User: How does a small helical binder cover exposed hydrophobic side chains while accommodating the polar and charged groups among them? That is the problem at this site on a PemK/MazF family toxin from a Paenibacillus type II toxin-antitoxin system.

Target: MSYIPSQGDIIYLDFNPTKGYEQAGHRPAVVVSNNEFHRTGMMMVVPVTNTIQRHPLHIHLNEDNKIKGKIMCEQMKSLDYKARSPYKVDVLPSSILEEVIEIIQSCF

Starting minibinder: SEEVERVRLLLDIAENFVNNADGATRVEIINYILQLKWAAQEIKELKGGFDLKEAIAALRELVKGVREGNWAEKFREMLKKLREALNQ

Reply: Burying nonpolar surface generally helps, while burying polar groups costs energy unless they find partners. All structures and outcomes here are computed, and none is confirmed by experiment. Mutated residues always belong to the binder, and the residues they touch to the target.

User: Binder Gln35 hydrogen-bonds to target Asn34 and touches Phe37 and Met44. What does glutamine 35 to tyrosine do?

Reply: It is predicted to strengthen binding, and this candidate becomes the running best. Tyr35 keeps those contacts, adding Ser33 and a hydrogen bond to Asn34's backbone. A ring with a polar tip probably suits this mixed patch.

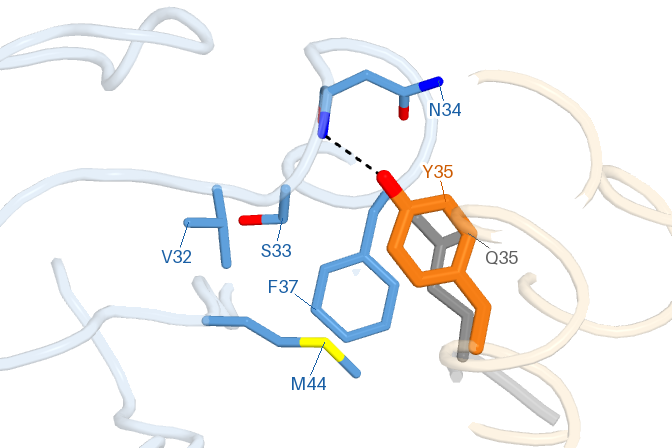
Glutamine 35 to tyrosine near target Asn34, Phe37 and Met44, with the old side chain gray, the new orange and target residues blue. Here and below, any dashes link polar atoms that lie close in one sampled model; the text goes by what most predictions agree on, which may be fewer bonds.

User: What about valine 27 to threonine, asparagine 31 to leucine and valine 63 to arginine? Val27 touches Glu98 and Ile101, Asn31 hydrogen-bonds to Gln7 and Val32's backbone, and Val63 meets Phe108.

Reply: This candidate is a far poorer predicted binder. It has no reliable placement on the target, so contacts cannot identify the cause.

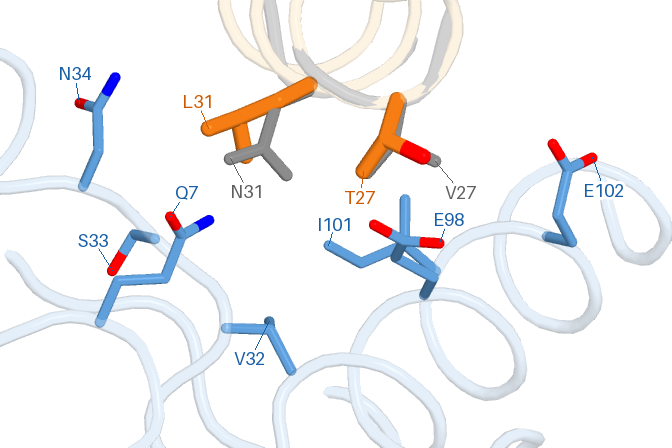
Asparagine 31 to leucine and valine 27 to threonine, overlaid on the earlier pose near target Gln7, Val32 and Ile101.

User: And valine 27 to threonine alone, beside Glu98 and Ile101?

Reply: It is predicted to be neutral and is not kept. Threonine touches both residues, probably because its shape resembles valine's.

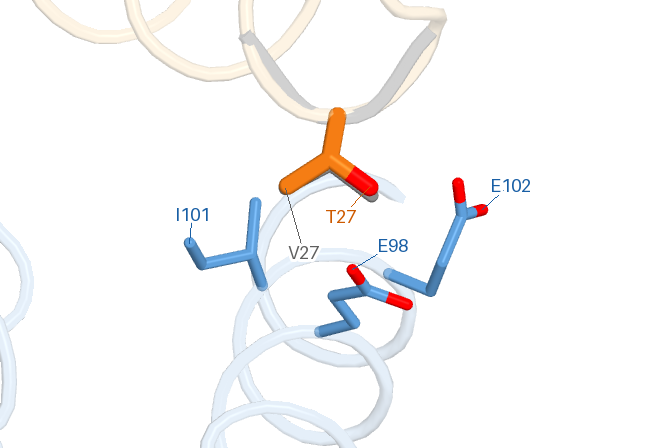
Valine 27 to threonine beside target Glu98 and Ile101.

User: Binder Ile13 lies against Glu36 and Arg39. How does isoleucine 13 to arginine fare?

Reply: It is predicted to destabilize the complex greatly. No dependable pose emerges; lost packing or repulsion from target Arg39 may contribute.

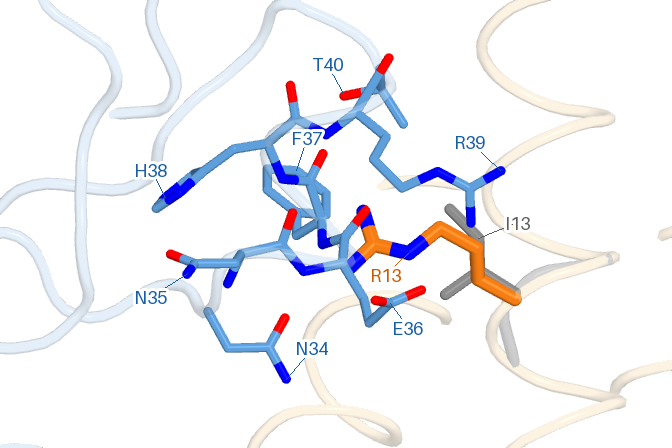
Isoleucine 13 to arginine, overlaid on the earlier pose near target Glu36 and Arg39.

User: What about isoleucine 33 to lysine, where isoleucine touches Phe108?

Reply: The candidate is much less likely to bind, by the model. Its position is uncertain, but a charge may be costly in this nonpolar spot.

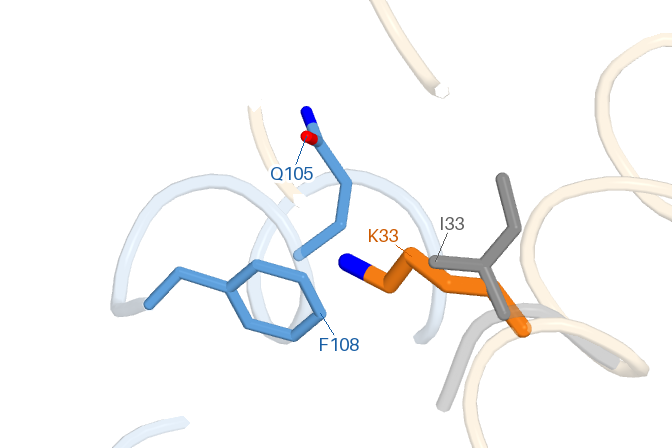
Isoleucine 33 to lysine, overlaid on the earlier pose near target Gln105 and Phe108.

User: Consider isoleucine 13 to valine, tyrosine 32 to glutamine and leucine 59 to glycine. Ile13 meets Glu36 and Arg39, Tyr32 hydrogen-bonds to Asn34, and Leu59 grazes Phe108.

Reply: Together they are predicted to be strongly deleterious, leaving no clear binding arrangement. Glycine may loosen the binder's third helix, though its effect is not isolated.

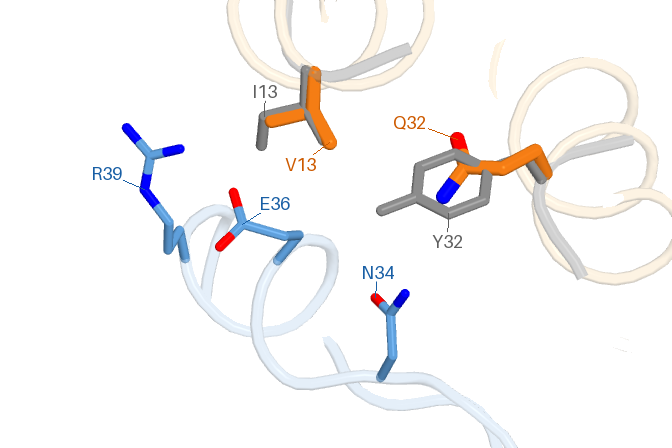
Isoleucine 13 to valine and tyrosine 32 to glutamine, overlaid on the earlier pose near target Asn34, Glu36 and Arg39.

User: What of isoleucine 30 to leucine, asparagine 31 to leucine and valine 63 to arginine? Ile30 touches Ile101 and Gln105, Asn31 bonds to Gln7 and Val32, and Val63 meets Phe108.

Reply: The set is predicted to weaken binding sharply. Without a trustworthy pose, contacts offer no explanation.

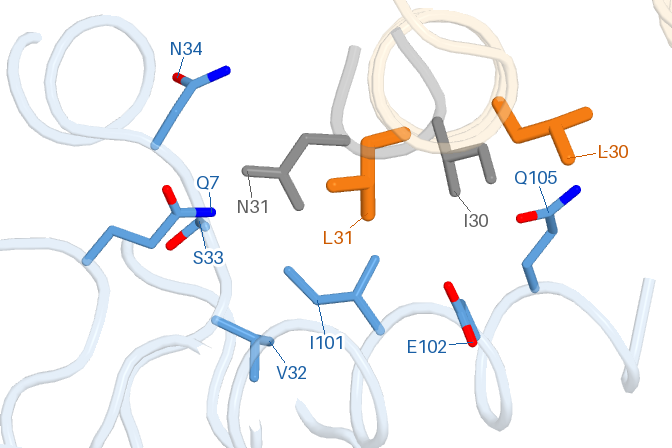
Asparagine 31 to leucine and isoleucine 30 to leucine near target Val32, Ile101 and Gln105.

User: How about leucine 9 to phenylalanine, asparagine 31 to serine and isoleucine 33 to leucine? Leu9 rests on Arg39 and Thr40, Asn31 bonds to Gln7 and Val32, and Ile33 touches Phe108.

Reply: This is a poorer predicted binder. Phe9 keeps its partners, but Ser31 loses both hydrogen bonds and Leu33 only brushes Phe108. Any of the three could contribute.

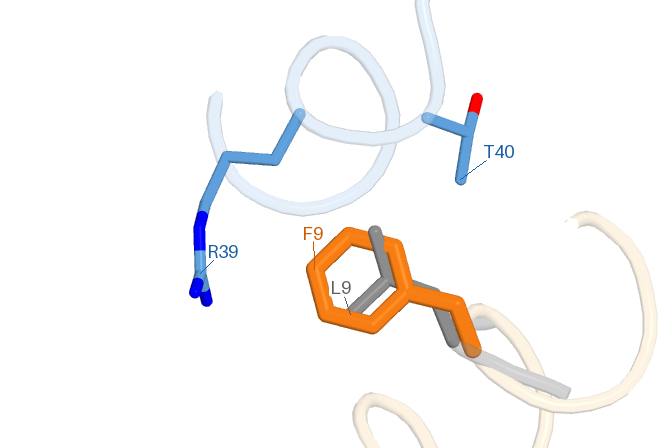
Leucine 9 to phenylalanine beside target Arg39 and Thr40.

User: And valine 27 to threonine, isoleucine 30 to leucine and asparagine 31 to leucine? Val27 touches Glu98 and Ile101, Ile30 touches Ile101 and Gln105, and Asn31 bonds to Gln7 and Val32.

Reply: This combination is predicted to stabilize the complex and becomes the running best. Thr27 keeps both partners, Leu30 keeps Gln105, and Leu31 trades its hydrogen bonds for packing against Asn34. Binder Leu34 gains Met44 and Met76, while binder Ile33 leaves Phe108. Rearranged nonpolar packing may explain the gain, which cannot be assigned to one mutation.

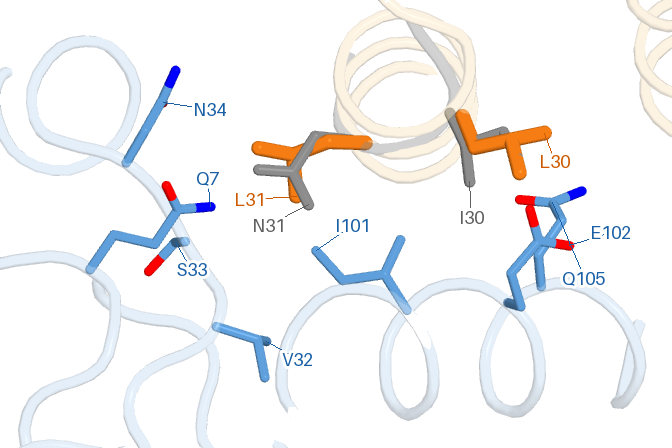
Asparagine 31 to leucine and isoleucine 30 to leucine near target Asn34, Ile101 and Gln105.

User: What about valine 63 to arginine, lysine 64 to glutamate and lysine 80 to arginine? Val63 now touches Gln105; neither lysine has a lasting target contact.

Reply: Predicted binding is about unchanged, so the running best stays. Arg63 adds hydrogen bonds to the backbones of Gln105 and Phe108, while binder Leu34 loses Phe108, perhaps offsetting them.

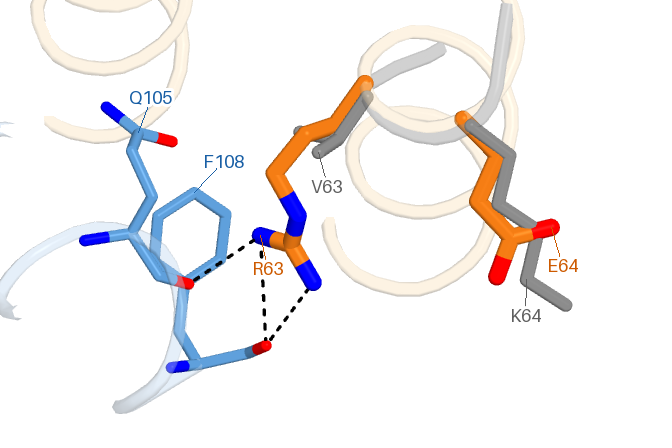
Valine 63 to arginine and lysine 64 to glutamate, with target Gln105 and Phe108.

User: Binder Leu31 sits against Asn34. What does leucine 31 to threonine do?

Reply: It is predicted to be deleterious. Thr31 hydrogen-bonds to Gln7 but gives up Asn34, suggesting that leucine's packing is worth more here than that bond.

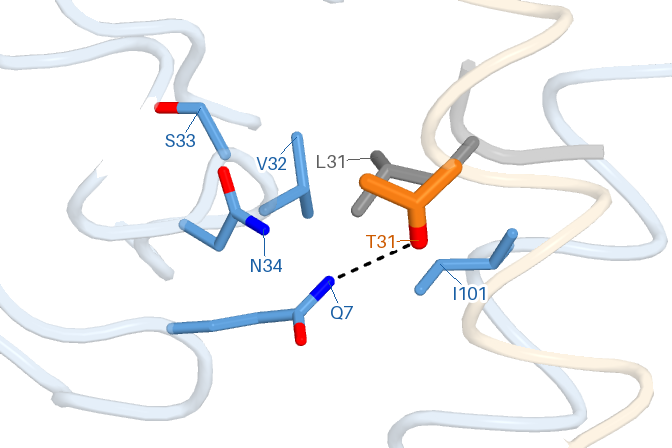
Leucine 31 to threonine near target Gln7 and Asn34.

User: Consider leucine 31 to asparagine, tyrosine 35 to glutamine and lysine 37 to arginine. Leu31 meets Asn34, Tyr35 spans Ser33, Asn34, Phe37 and Met44, and Lys37 touches Phe108.

Reply: By the model, this candidate is far less likely to bind. Asn31 and Gln35 resume their starting contacts, and Arg37 keeps Phe108. Undoing parts of both earlier gains is the likely cause, though arginine may contribute.

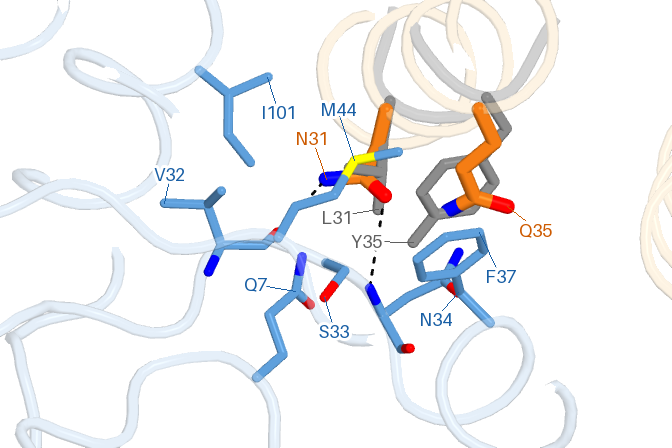
Tyrosine 35 to glutamine and leucine 31 to asparagine near target Val32, Asn34 and Phe37.

User: What of leucine 34 to tyrosine, lysine 37 to phenylalanine and arginine 60 to lysine? All three originals touch Phe108; Leu34 also meets Met44, Met76 and Ile104.

Reply: The set is predicted to be neutral and is not adopted. Tyr34 leaves the methionines and hydrogen-bonds to the backbones of Ile101 and Gln105. All three still touch Phe108, but Lys60 lacks arginine's bond to its backbone. Gains and losses may cancel.

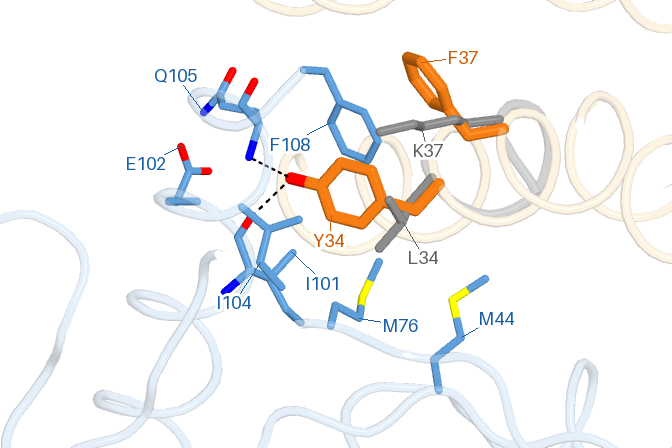
Leucine 34 to tyrosine and lysine 37 to phenylalanine near target Ile101, Gln105 and Phe108.

User: Binder Leu9 rests on Arg39 and Thr40. How does leucine 9 to tyrosine fare?

Reply: It is predicted to weaken binding greatly. Tyr9 keeps both partners, while binder Ile13 loses Arg39. The ring may crowd its neighbor, but the contacts hardly explain so large an effect.

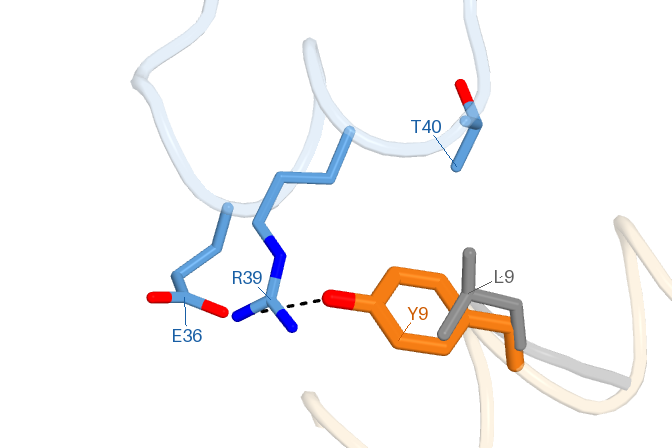
Leucine 9 to tyrosine near target Glu36, Arg39 and Thr40.

User: And leucine 9 to arginine, beside the same pair?

Reply: That gives a much poorer predicted binder, with no settled pose. Repulsion from target Arg39 is plausible, though the tyrosine result suggests that shape also matters.

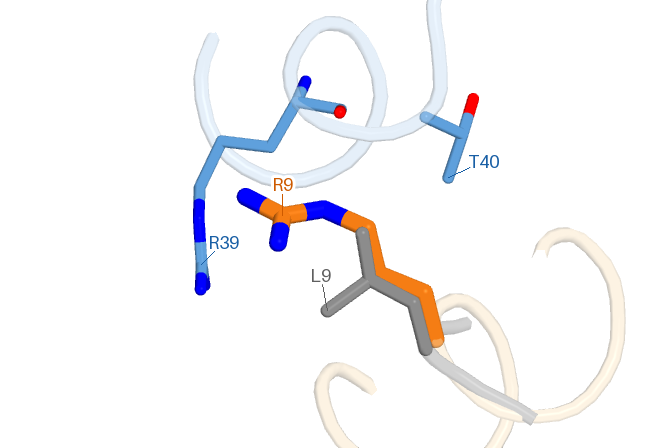
Leucine 9 to arginine, overlaid on the earlier pose near target Arg39 and Thr40.

User: What about valine 4 to glutamate, alanine 21 to serine and lysine 64 to glutamate? None of the originals consistently touches the target.

Reply: They are predicted to be neutral and are not carried forward. The new residues also lack steady contacts, which probably explains the result.

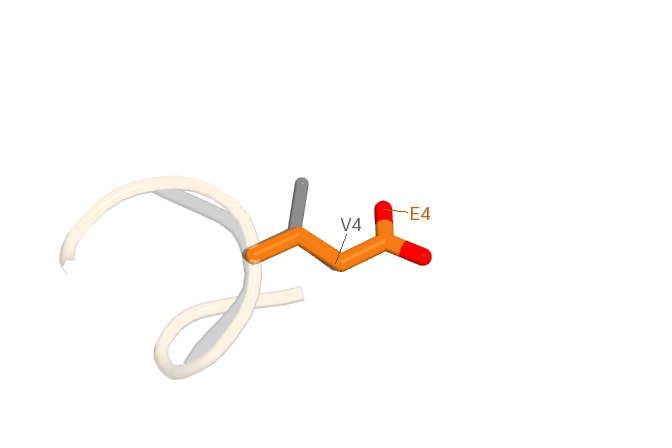
Valine 4 to glutamate, with no target residue close enough to draw.

User: Consider tyrosine 35 to methionine, tryptophan 38 to phenylalanine and valine 63 to alanine. Both aromatics touch Phe37 and Met44, Tyr35 also engages Ser33 and Asn34, and Val63 meets Gln105.

Reply: This is a comparable predicted binder, and the running best stands. Met35 keeps only Phe37, Phe38 adds Ser78, and Ala63 retains Gln105. Tyrosine's hydrogen bonds seem dispensable in this combination.

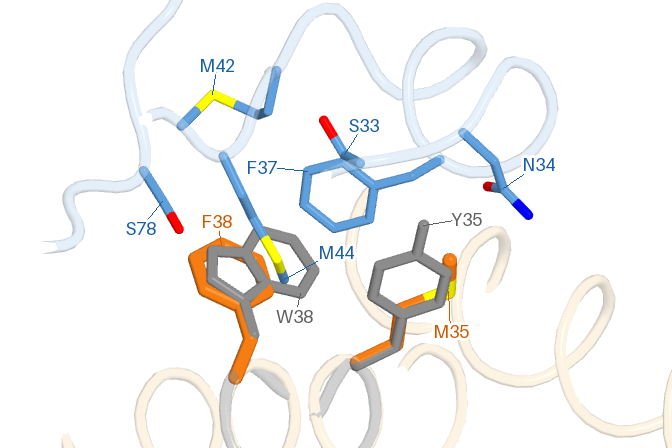
Tyrosine 35 to methionine and tryptophan 38 to phenylalanine near target Phe37, Met44 and Ser78.

User: How about leucine 9 to serine, leucine 10 to methionine and tyrosine 32 to phenylalanine? Leu9 touches Arg39 and Thr40, Leu10 meets Phe37, and Tyr32 hydrogen-bonds to Asn34.

Reply: They are predicted to destabilize the complex severely, and no convincing pose remains. Serine offers less packing surface and phenylalanine lacks the bonding hydroxyl, but the causes cannot be separated.

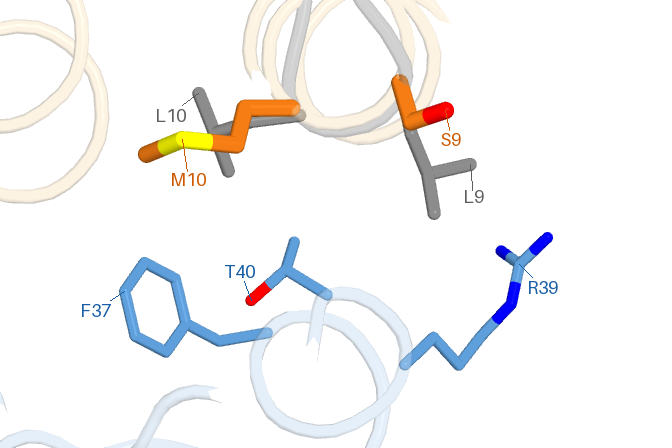
Leucine 10 to methionine and leucine 9 to serine, overlaid on the earlier pose near target Phe37, Arg39 and Thr40.

User: Which design is best overall?

Reply: It carries valine 27 to threonine, isoleucine 30 to leucine, asparagine 31 to leucine and glutamine 35 to tyrosine, and is a better predicted binder than the start.

Final design: SEEVERVRLLLDIAENFVNNADGATRTEILLYILYLKWAAQEIKELKGGFDLKEAIAALRELVKGVREGNWAEKFREMLKKLREALNQ

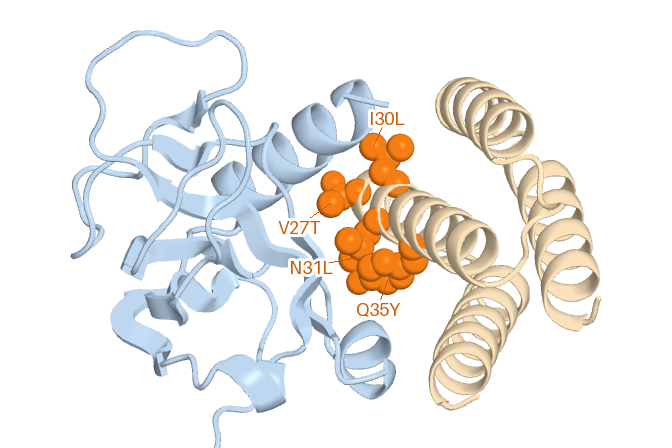
The final complex, with the target pale blue, the binder pale orange and side chains that differ from the start as orange spheres.

User: What does this target want from a binder?

Reply: The predictions favor broad packing from the binder's second helix: Leu31 against target Asn34, Leu34 among Met44, Met76, Ile104 and Phe108, and an aromatic at 38 against Phe37 and Met44. At binder position 35 they prefer tyrosine to glutamine, with methionine tolerated in one combination. On the first helix they favor aliphatic Leu9 and Ile13 beside target Arg39.

They disfavor arginine at binder positions 9 and 13, tyrosine at 9, lysine at 33 and threonine at 31. Extra hydrogen bonds around target Gln105 and Phe108 bring no clear predicted gain in the combinations tried.